Sequence changes in a minibinder against a Campylobacter SseB domain protein

The target was an SseB N-terminal domain-containing protein from Campylobacter, possibly represented here by a single domain.

Target sequence: MRENKPFQSLLQTQKHRSKHNKEGKMLDEILDDERFSAMMKEHVFECVEYLLQNDRPFSAMTNLDLVKFDPELPEYIKSTFNAPVIVFTLAGYTFNSAKLTPEELSFEAGFGKENFASVVSFPLGAIMQILVENSPILVNFSIYKSQKNQLEKSMSALMSNPNNKDLFKK

Starting binder, 69 residues: MILGEKKYRLPEGVVVTGRLVQEGDRRVLEIEIDLPGKNRDDLSKETREETIRAIIKAFIAAREALRSQ

Folding the sequences together gives this model.
């Protein structure tokens, strides 16, 4: 007396979870894929390059976890950032301060009531949406993964050799 | 006029709402992020990452809704 479908009875609860996971699995694999992310980064670069070269003000919806502020923002300003995303508007002085590389966008902006000045920088893959006059002209569907997290893990394994740090300089 | 709405319920009580709205002859995606009783800094890194993913999925759902119109 053998059940010809033993893994099916074990998988019915797992199938419900696996079926739910499978309904979004290909999409999630694409969103997380590094080749897709690199392709989207190139499109972001070309779009931002066009806007800067043609004097077109724009906004960038950006993953705040990947944004660096130099100097760091005071706590009373940081506490006003309620969501994991932030929208930067590049117009006027901020637009003219923008610097673009194939990897990074940076610019100077003022924050808070006192207009605290800081240089903002982030990898292009952190841009989720580019907007002109509040209309999205580019949407980055990829989920950017920080290369620094992988480098920090590698550096932890290689801590006794500081010459390995020079391998990441360009 | 609201053409469609989808909510993403995430850990720690976070809710992302994607709302496709007709404004005259344009269609606009509104993103609302509810953090009840919490600030961004109070959320785990995993929940912040899930919030980013939900926002991206809201963009995709809006595109699908426009195609079916």
């Amino acid at each position: 007396m053998r059940e010809n479908k033993p893994f099916q009875s074990l998988l019915q609860t797992q199938k419900h979870r696996s079926k739910h996971n499978k309904e979004g699995k290909m999409l999630d694999e694409i969103l997380d894929d590094e080749r897709f992310s690199a392709m989207m980064k190139e499109h972001v670069f070309e779009c931002v390059e066009y806007l800067l070269q043609n004097d077109r003000p724009f906004s960038a919806m950006t993953n705040l976890d990947l944004v660096k502020f130099d100097p760091e923002l005071p706590e009373y300003i940081k506490s006003t950032f309620n969501a994991p995303v932030i929208v930067f508007t590049l117009a006027g002085y901020t637009f003219n301060s923008a610097k673009l590389t194939p990897e990074e966008l940076s610019f100077e902006a003022g924050f808070g009531k006192e207009n605290f000045a800081s240089v903002v920088s982030f990898p292009l893959g952190a841009i989720m949406q580019i907007l002109v006059e509040n209309s999205p002209i580019l949407v980055n569907f990829s989920i950017y993964k920080s290369q620094k997290n992988q480098l920090e893990k590698s550096m932890s394994a290689l801590m006794s050799n500081p010459n390995n740090k020079d391998l990441f300089k360009k | 006029m609201i053409l469609g709405e989808k909510k993403y319920r995430l850990p720690e009580g976070v809710v992302v709402t994607g709302r496709l709205v007709q404004e005259g002859d344009r269609r606009v995606l509104e993103i609302e992020i509810d953090l009840p009783g919490k600030n961004r800094d109070d959320l785990s890194k995993e929940t912040r990452e899930e919030t980013i993913r939900a926002i991206i999925k809201a963009f995709i759902a809006a595109r699908e809704a426009l195609r079916s119109q």

The site combined a hydrophobic surface (target Leu27, Leu31, Met128, Val139, Phe141 and Ile143), a loop around target Pro84, and the acidic target residues Asp28, Asp32 and Asp65. The binder met it mainly with a helix and the preceding loop. All structures and all effects of changes to the binder were computed, not measured.

1. Asn39→Ile + Ile56→Phe + Arg63→Phe. In the binder's loop, Asn39 grazed target Ser79 and Asn82. In its helix, Ile56 packed against target Leu31, Met128, Phe141 and Ile143, and Arg63 lightly touched Phe141. The changes left a binder predicted to be weaker than the start. No reliable binding geometry emerged. Phenylalanine may have been too large for position 56, but its effect was not isolated.

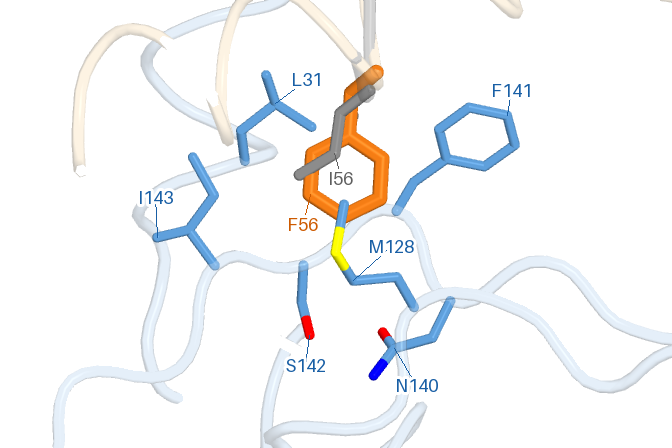
Ile56→Phe near target Leu31, Met128, Phe141 and Ile143, with the old side chain gray, the new one orange and target residues blue. The close-ups each come from a single predicted structure, whose polar contacts are dashed; the text follows the consensus of the predictions, so the two can differ.

2. Arg40→Asn + Ile56→Val. Loop residue Arg40 formed a salt bridge with target Asp65 and lay against Leu64 and Asn82 to Pro84, while Ile56 sat on the hydrophobic surface. The pair was predicted to enhance affinity and was carried forward. Asn40 gave up the salt bridge but made a backbone-to-backbone hydrogen bond with target Phe81, and binder Asn39 settled against target Ser79. Val56 kept target Leu31, Phe141 and Ile143. Shorter side chains may have allowed a closer fit.

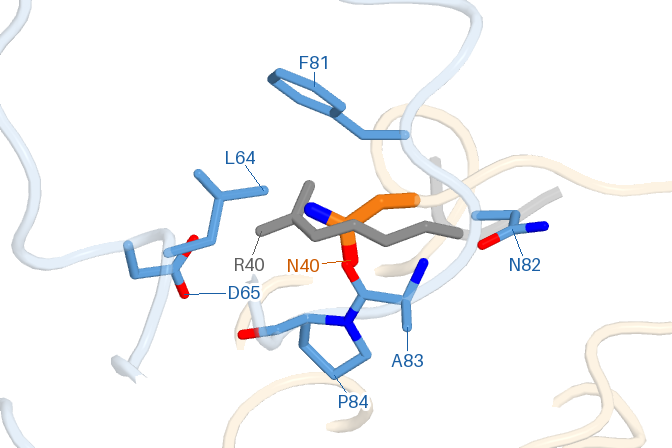
Arg40→Asn with target Leu64, Asp65 and Phe81 to Pro84.

3. Val56→Met + Phe59→His. Val56 touched target Leu31, Phe141 and Ile143, and Phe59, one helical turn along, touched target Met61, Gln129 and Val139. With these changes, the binder was expected to bind less tightly than the best design so far. His59 hydrogen-bonded to target Gln129, but Met56 traded Leu31 and Ile143 for Met128 and Asn140. The binder shifted and its Arg53 left target Ile143, suggesting that the longer methionine displaced the helix.

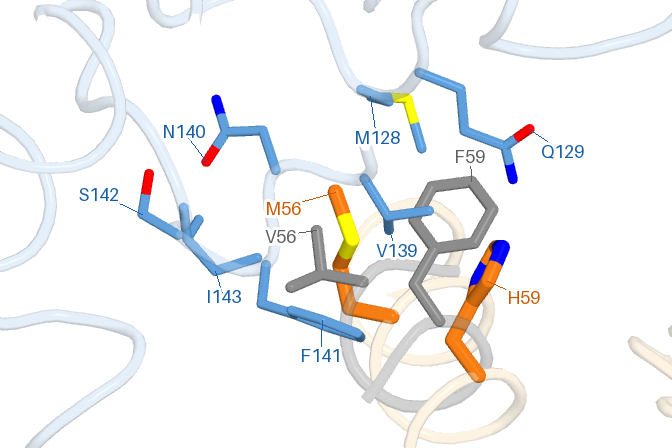
Val56→Met + Phe59→His with target Met128, Gln129 and Val139 to Ile143.

4. Asp42→Glu + Thr51→Ala + Phe59→His. Loop residue Asp42 had no persistent contact, helix residue Thr51 rested on target Pro84, and Phe59 lay against target Met61, Gln129 and Val139. Predicted affinity was higher, and this variant became the best design so far. The binder repositioned and shed some packing. Glu42 remained free, Ala51 kept Pro84, and His59 hydrogen-bonded to target Gln129 while packing on Val139 and Phe141. Histidine was thus compatible with a gain, which pointed to Met56 as the liability in variant 3.

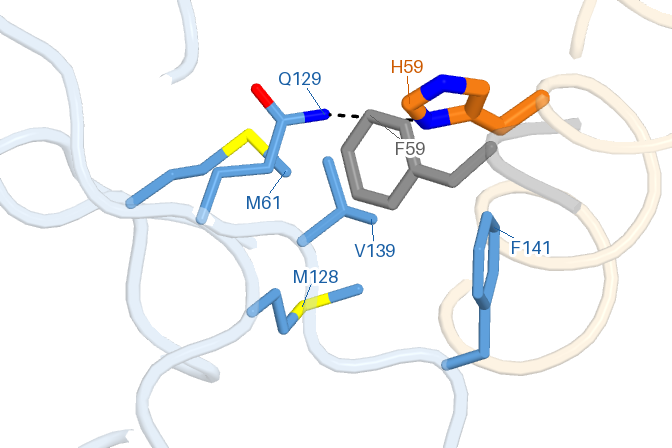
Phe59→His with target Met61, Gln129, Val139 and Phe141.

5. Asn39→Tyr + Ile52→Leu. Asn39 packed on target Ser79 and hydrogen-bonded to its backbone, and helix residue Ile52 contacted target Asn63, Pro84 and Met128. The changes produced a much weaker binder in the prediction. Tyr39 lacked the hydrogen bond. Leu52 kept the same partners, but the binder moved and its Ala51 lost target Pro84. The bulky ring or leucine's different branching could have disturbed the fit.

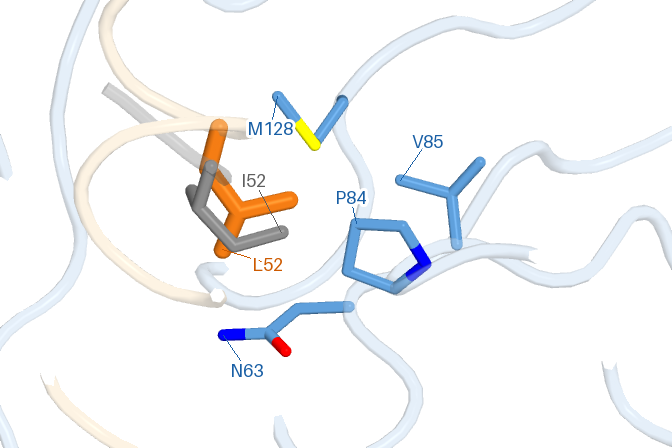
Ile52→Leu with target Asn63, Pro84, Val85 and Met128.

6. Asn39→Tyr + Glu64→Lys. Asn39 held its hydrogen bond to target Ser79, whereas binder Glu64, late in the helix, had no lasting partner. In the modelled complex, the variant reduced affinity. Tyr39 again touched Ser79 without the bond, and the binder shifted. Lys64 made no steady contact, so tyrosine was the likelier cause. The larger loss in variant 5 suggested an additional cost from Leu52.

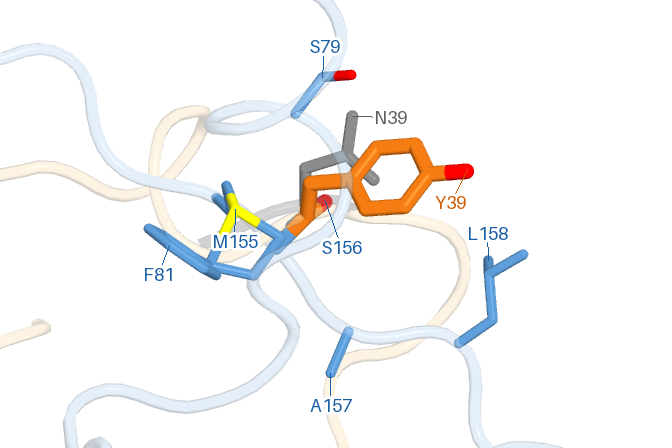
Asn39→Tyr near target Ser79, Phe81 and Met155 to Leu158, with the old binder superimposed on the new pose.

7. Val56→Leu + Arg67→Val. Val56 contacted target Leu31, Phe141 and Ile143, while Arg67, near the end of the helix, had no stable contact. With this pair, binding was expected to be less tight. Val67 stayed off the target, and Leu56 exchanged Leu31 for Met128 as the binder moved. Together with the phenylalanine and methionine variants, this suggested that position 56 suited a compact, β-branched residue.

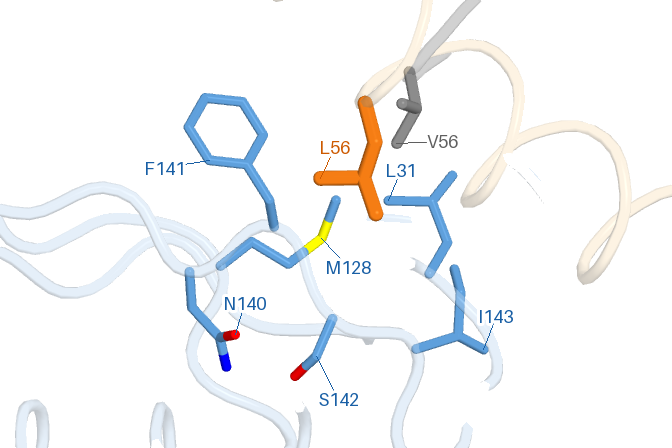
Val56→Leu with target Leu31, Met128, Phe141 and Ile143.

8. Lys45→Asp + Ile60→Leu + Arg67→Leu. Early in the helix, Lys45 hydrogen-bonded to target Asn149 and formed a salt bridge with Glu152. Ile60 packed on target Leu27 and Phe141, and Arg67 was free. Computed affinity was far lower than for the best design so far. Asp45 lost both interactions, Leu60 added target Leu31 in a shifted pose, and Leu67 found no partner. The charge reversal was the most plausible cause, since a short acid cannot replace lysine opposite a glutamate.

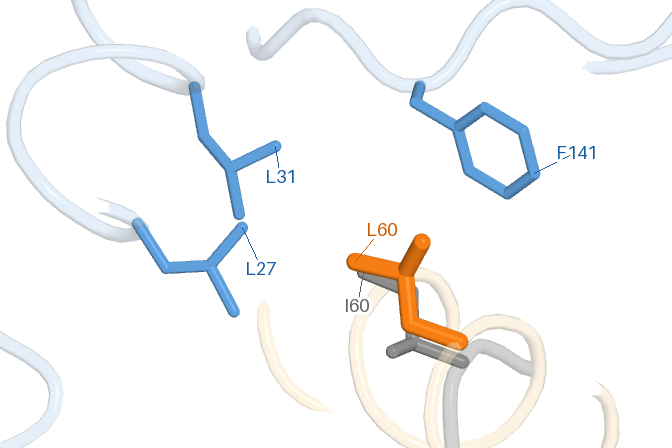
Ile60→Leu with target Leu27, Leu31 and Phe141.

9. Ala51→Glu + Arg67→Phe. Ala51 rested on target Pro84, and Arg67 had no regular partner. The changes left the binder weaker by prediction. Glu51 still touched Pro84 and Phe67 stayed unengaged, but the binder shifted. Its loop lost the hydrogen bonds to target Ser79 and Phe81, along with packing on Asn82. A larger, charged residue against the proline may have pushed the two loops apart.

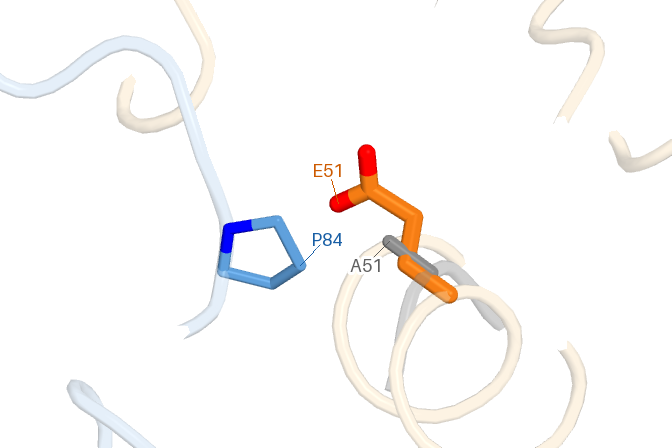
Ala51→Glu with target Pro84.

10. Arg48→Leu + Lys57→Glu + Arg67→Trp. Helix residues Arg48 and Lys57 formed salt bridges with target Asp65 and Asp28, respectively, and Arg67 made no consistent contact. The combination was predicted to reduce affinity sharply. The binder could not be placed with confidence, so its new contacts were unknown. Removing two salt-bridging residues and putting an acid where Asp28 had been engaged probably spoiled the charge match.

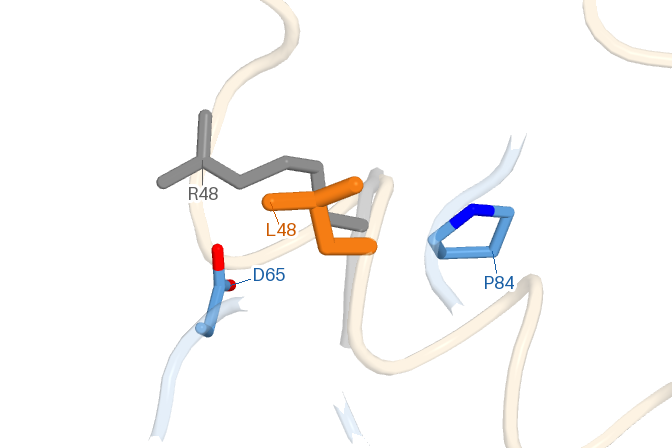
Arg48→Leu near target Asp65 and Pro84, with the variant superimposed on the earlier design's pose.

11. Asn39→Ser. Asn39 lay against target Ser79 and hydrogen-bonded to its backbone. With this single change, the binder was expected to bind more tightly, and it became the best design so far. Ser39 kept the packing without the hydrogen bond, and a shift brought binder Ile55 onto target Pro84. The bond was therefore dispensable. Small size seemed to matter more, consistent with the isoleucine and tyrosine variants.

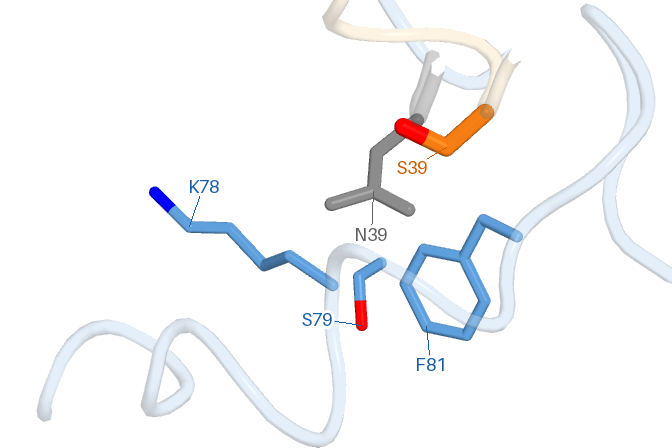
Asn39→Ser with target Lys78, Ser79 and Phe81.

12. Asp41→Met + Arg63→Leu. Loop residue Asp41 sat near the like charge of target Glu75, and Arg63 only brushed target Phe141. Predicted affinity rose, and both changes were retained. Met41 packed against target Glu75, Lys78 and Ser79, and Leu63 against Phe141, although the loop lost contacts with target Leu64 and Ala83 as the binder moved. Relief of charge repulsion and added nonpolar packing could each have contributed.

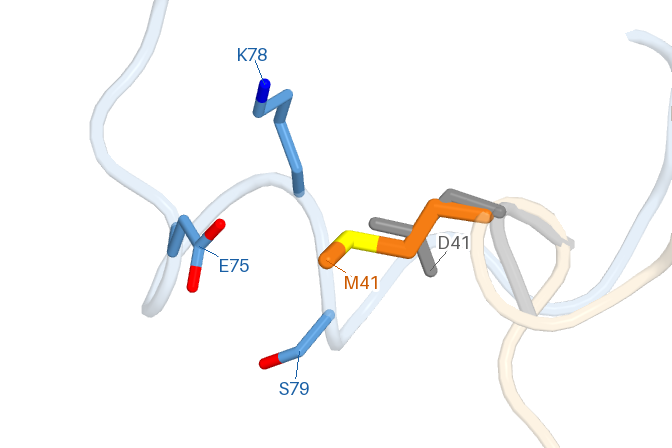
Asp41→Met with target Glu75, Lys78 and Ser79.

13. Met41→Trp + Ile60→Phe. Met41 lay along target Glu75, Lys78 and Ser79, and Ile60 contacted target Leu27, Leu31 and Phe141. The two aromatic residues gave a much weaker predicted binder. Trp41 kept Lys78 but otherwise turned to target Leu64 and Phe81, while Phe60 retained its partners. Binder Asn40 and Ile55 both lost target Pro84, suggesting that one or both rings were too bulky for close seating.

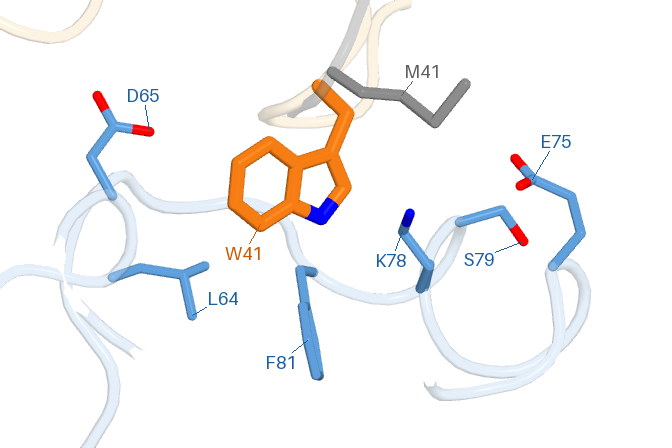
Met41→Trp with target Leu64, Glu75, Lys78, Ser79 and Phe81.

14. Ala51→Leu. The methyl group of Ala51 contacted target Pro84. In the modelled complex, this change greatly reduced affinity. Leu51 still reached Pro84, but the binder was displaced. Ser39 left target Ser79, Asn40 lost its backbone bond to target Phe81, and Ile55 left target Met128. Since an uncharged residue also disrupted the loop, size probably explained much of the earlier glutamate result.

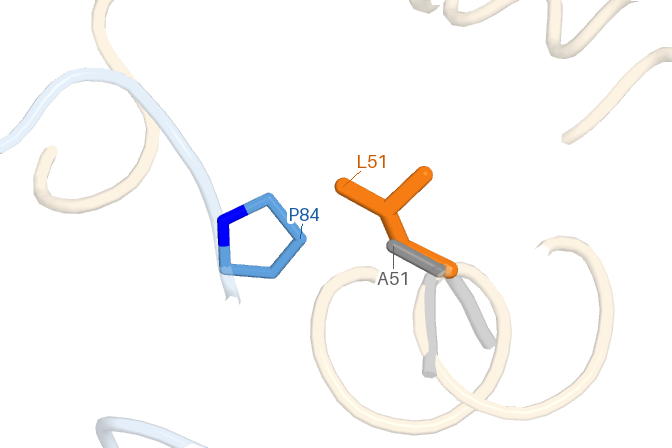
Ala51→Leu with target Pro84.

15. Arg27→Ile + His59→Arg. Binder Arg27, in the third strand, had no steady contact, and His59 packed on target Val139 and Phe141. With these changes, the binder was expected to bind less tightly. Ile27 remained off the interface, and Arg59 kept both partners in a shifted pose. The contacts did not explain the loss.

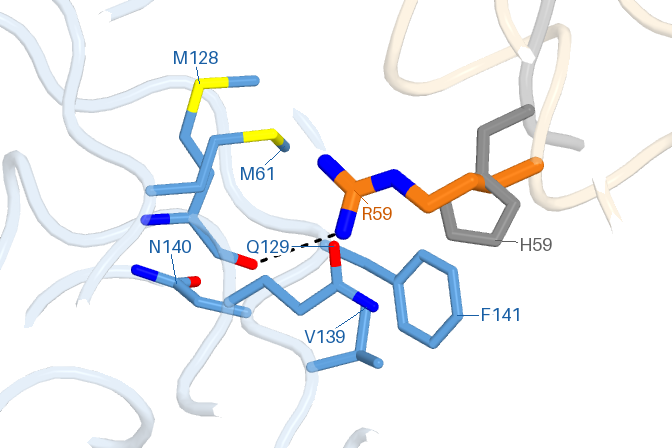
His59→Arg with target Gln129, Val139 and Phe141.

16. Ala51→Val. Ala51 sat against target Pro84. Computed affinity was lower than for the best design so far, though the loss was smaller than with leucine. Val51 kept the contact, but the binder shifted, so that its Ile33 and Ile55 left Pro84 while its Arg48 gained it. Even two extra methyl groups appeared to exceed the available space.

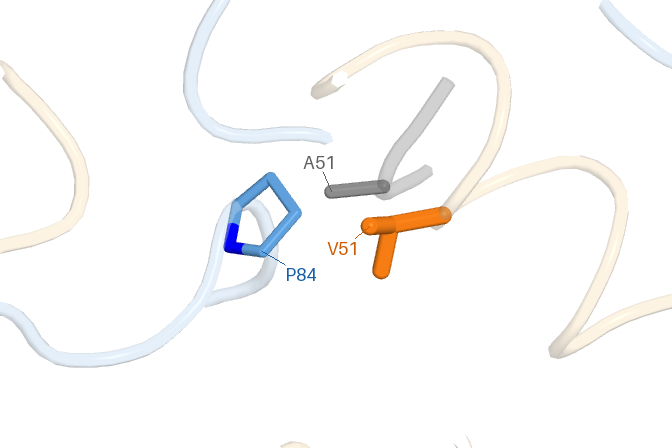
Ala51→Val with target Pro84.

The best design overall was variant 12, which had a confidently modelled interface and was predicted to bind far better than the start. It carried Asn39→Ser + Arg40→Asn + Asp41→Met + Asp42→Glu + Thr51→Ala + Ile56→Val + Phe59→His + Arg63→Leu.

Final sequence: MILGEKKYRLPEGVVVTGRLVQEGDRRVLEIEIDLPGKSNMELSKETREEAIRAIVKAHIAALEALRSQ

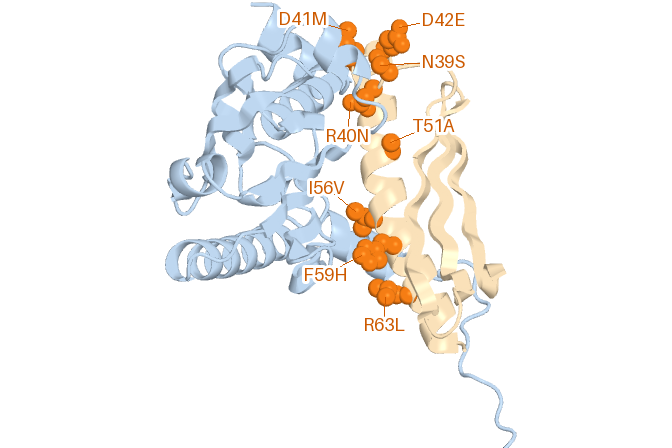
The final complex, with the target pale blue, the binder pale orange and side chains differing from the start as orange spheres.

The predictions favored small residues facing the target's Ser79 to Pro84 stretch. Serine at binder position 39 and alanine at 51 had the firmest support, from single changes. Other preferences rested on combined changes: Asn40, whose backbone paired with target Phe81, and the flexible, uncharged Met41 beside target Glu75. On the hydrophobic surface, the favored binder residues were Ile52 and Ile55 at target Pro84 and Met128, and Val56, His59, Ile60 and Leu63 around target Phe141. Basic residues at binder positions 45, 48, 53 and 57 matched target Glu152, Asp65, Asp32 and Asp28, respectively.

The predictions argued against anything larger than alanine at binder position 51 and, less directly, against bulky residues at 39, 41, 56 and 60, leucine at 52, and loss of the helix's salt bridges. Hydrophobic residues at 67 showed no benefit. Overall, they favored compact nonpolar side chains flanked by complementary charges.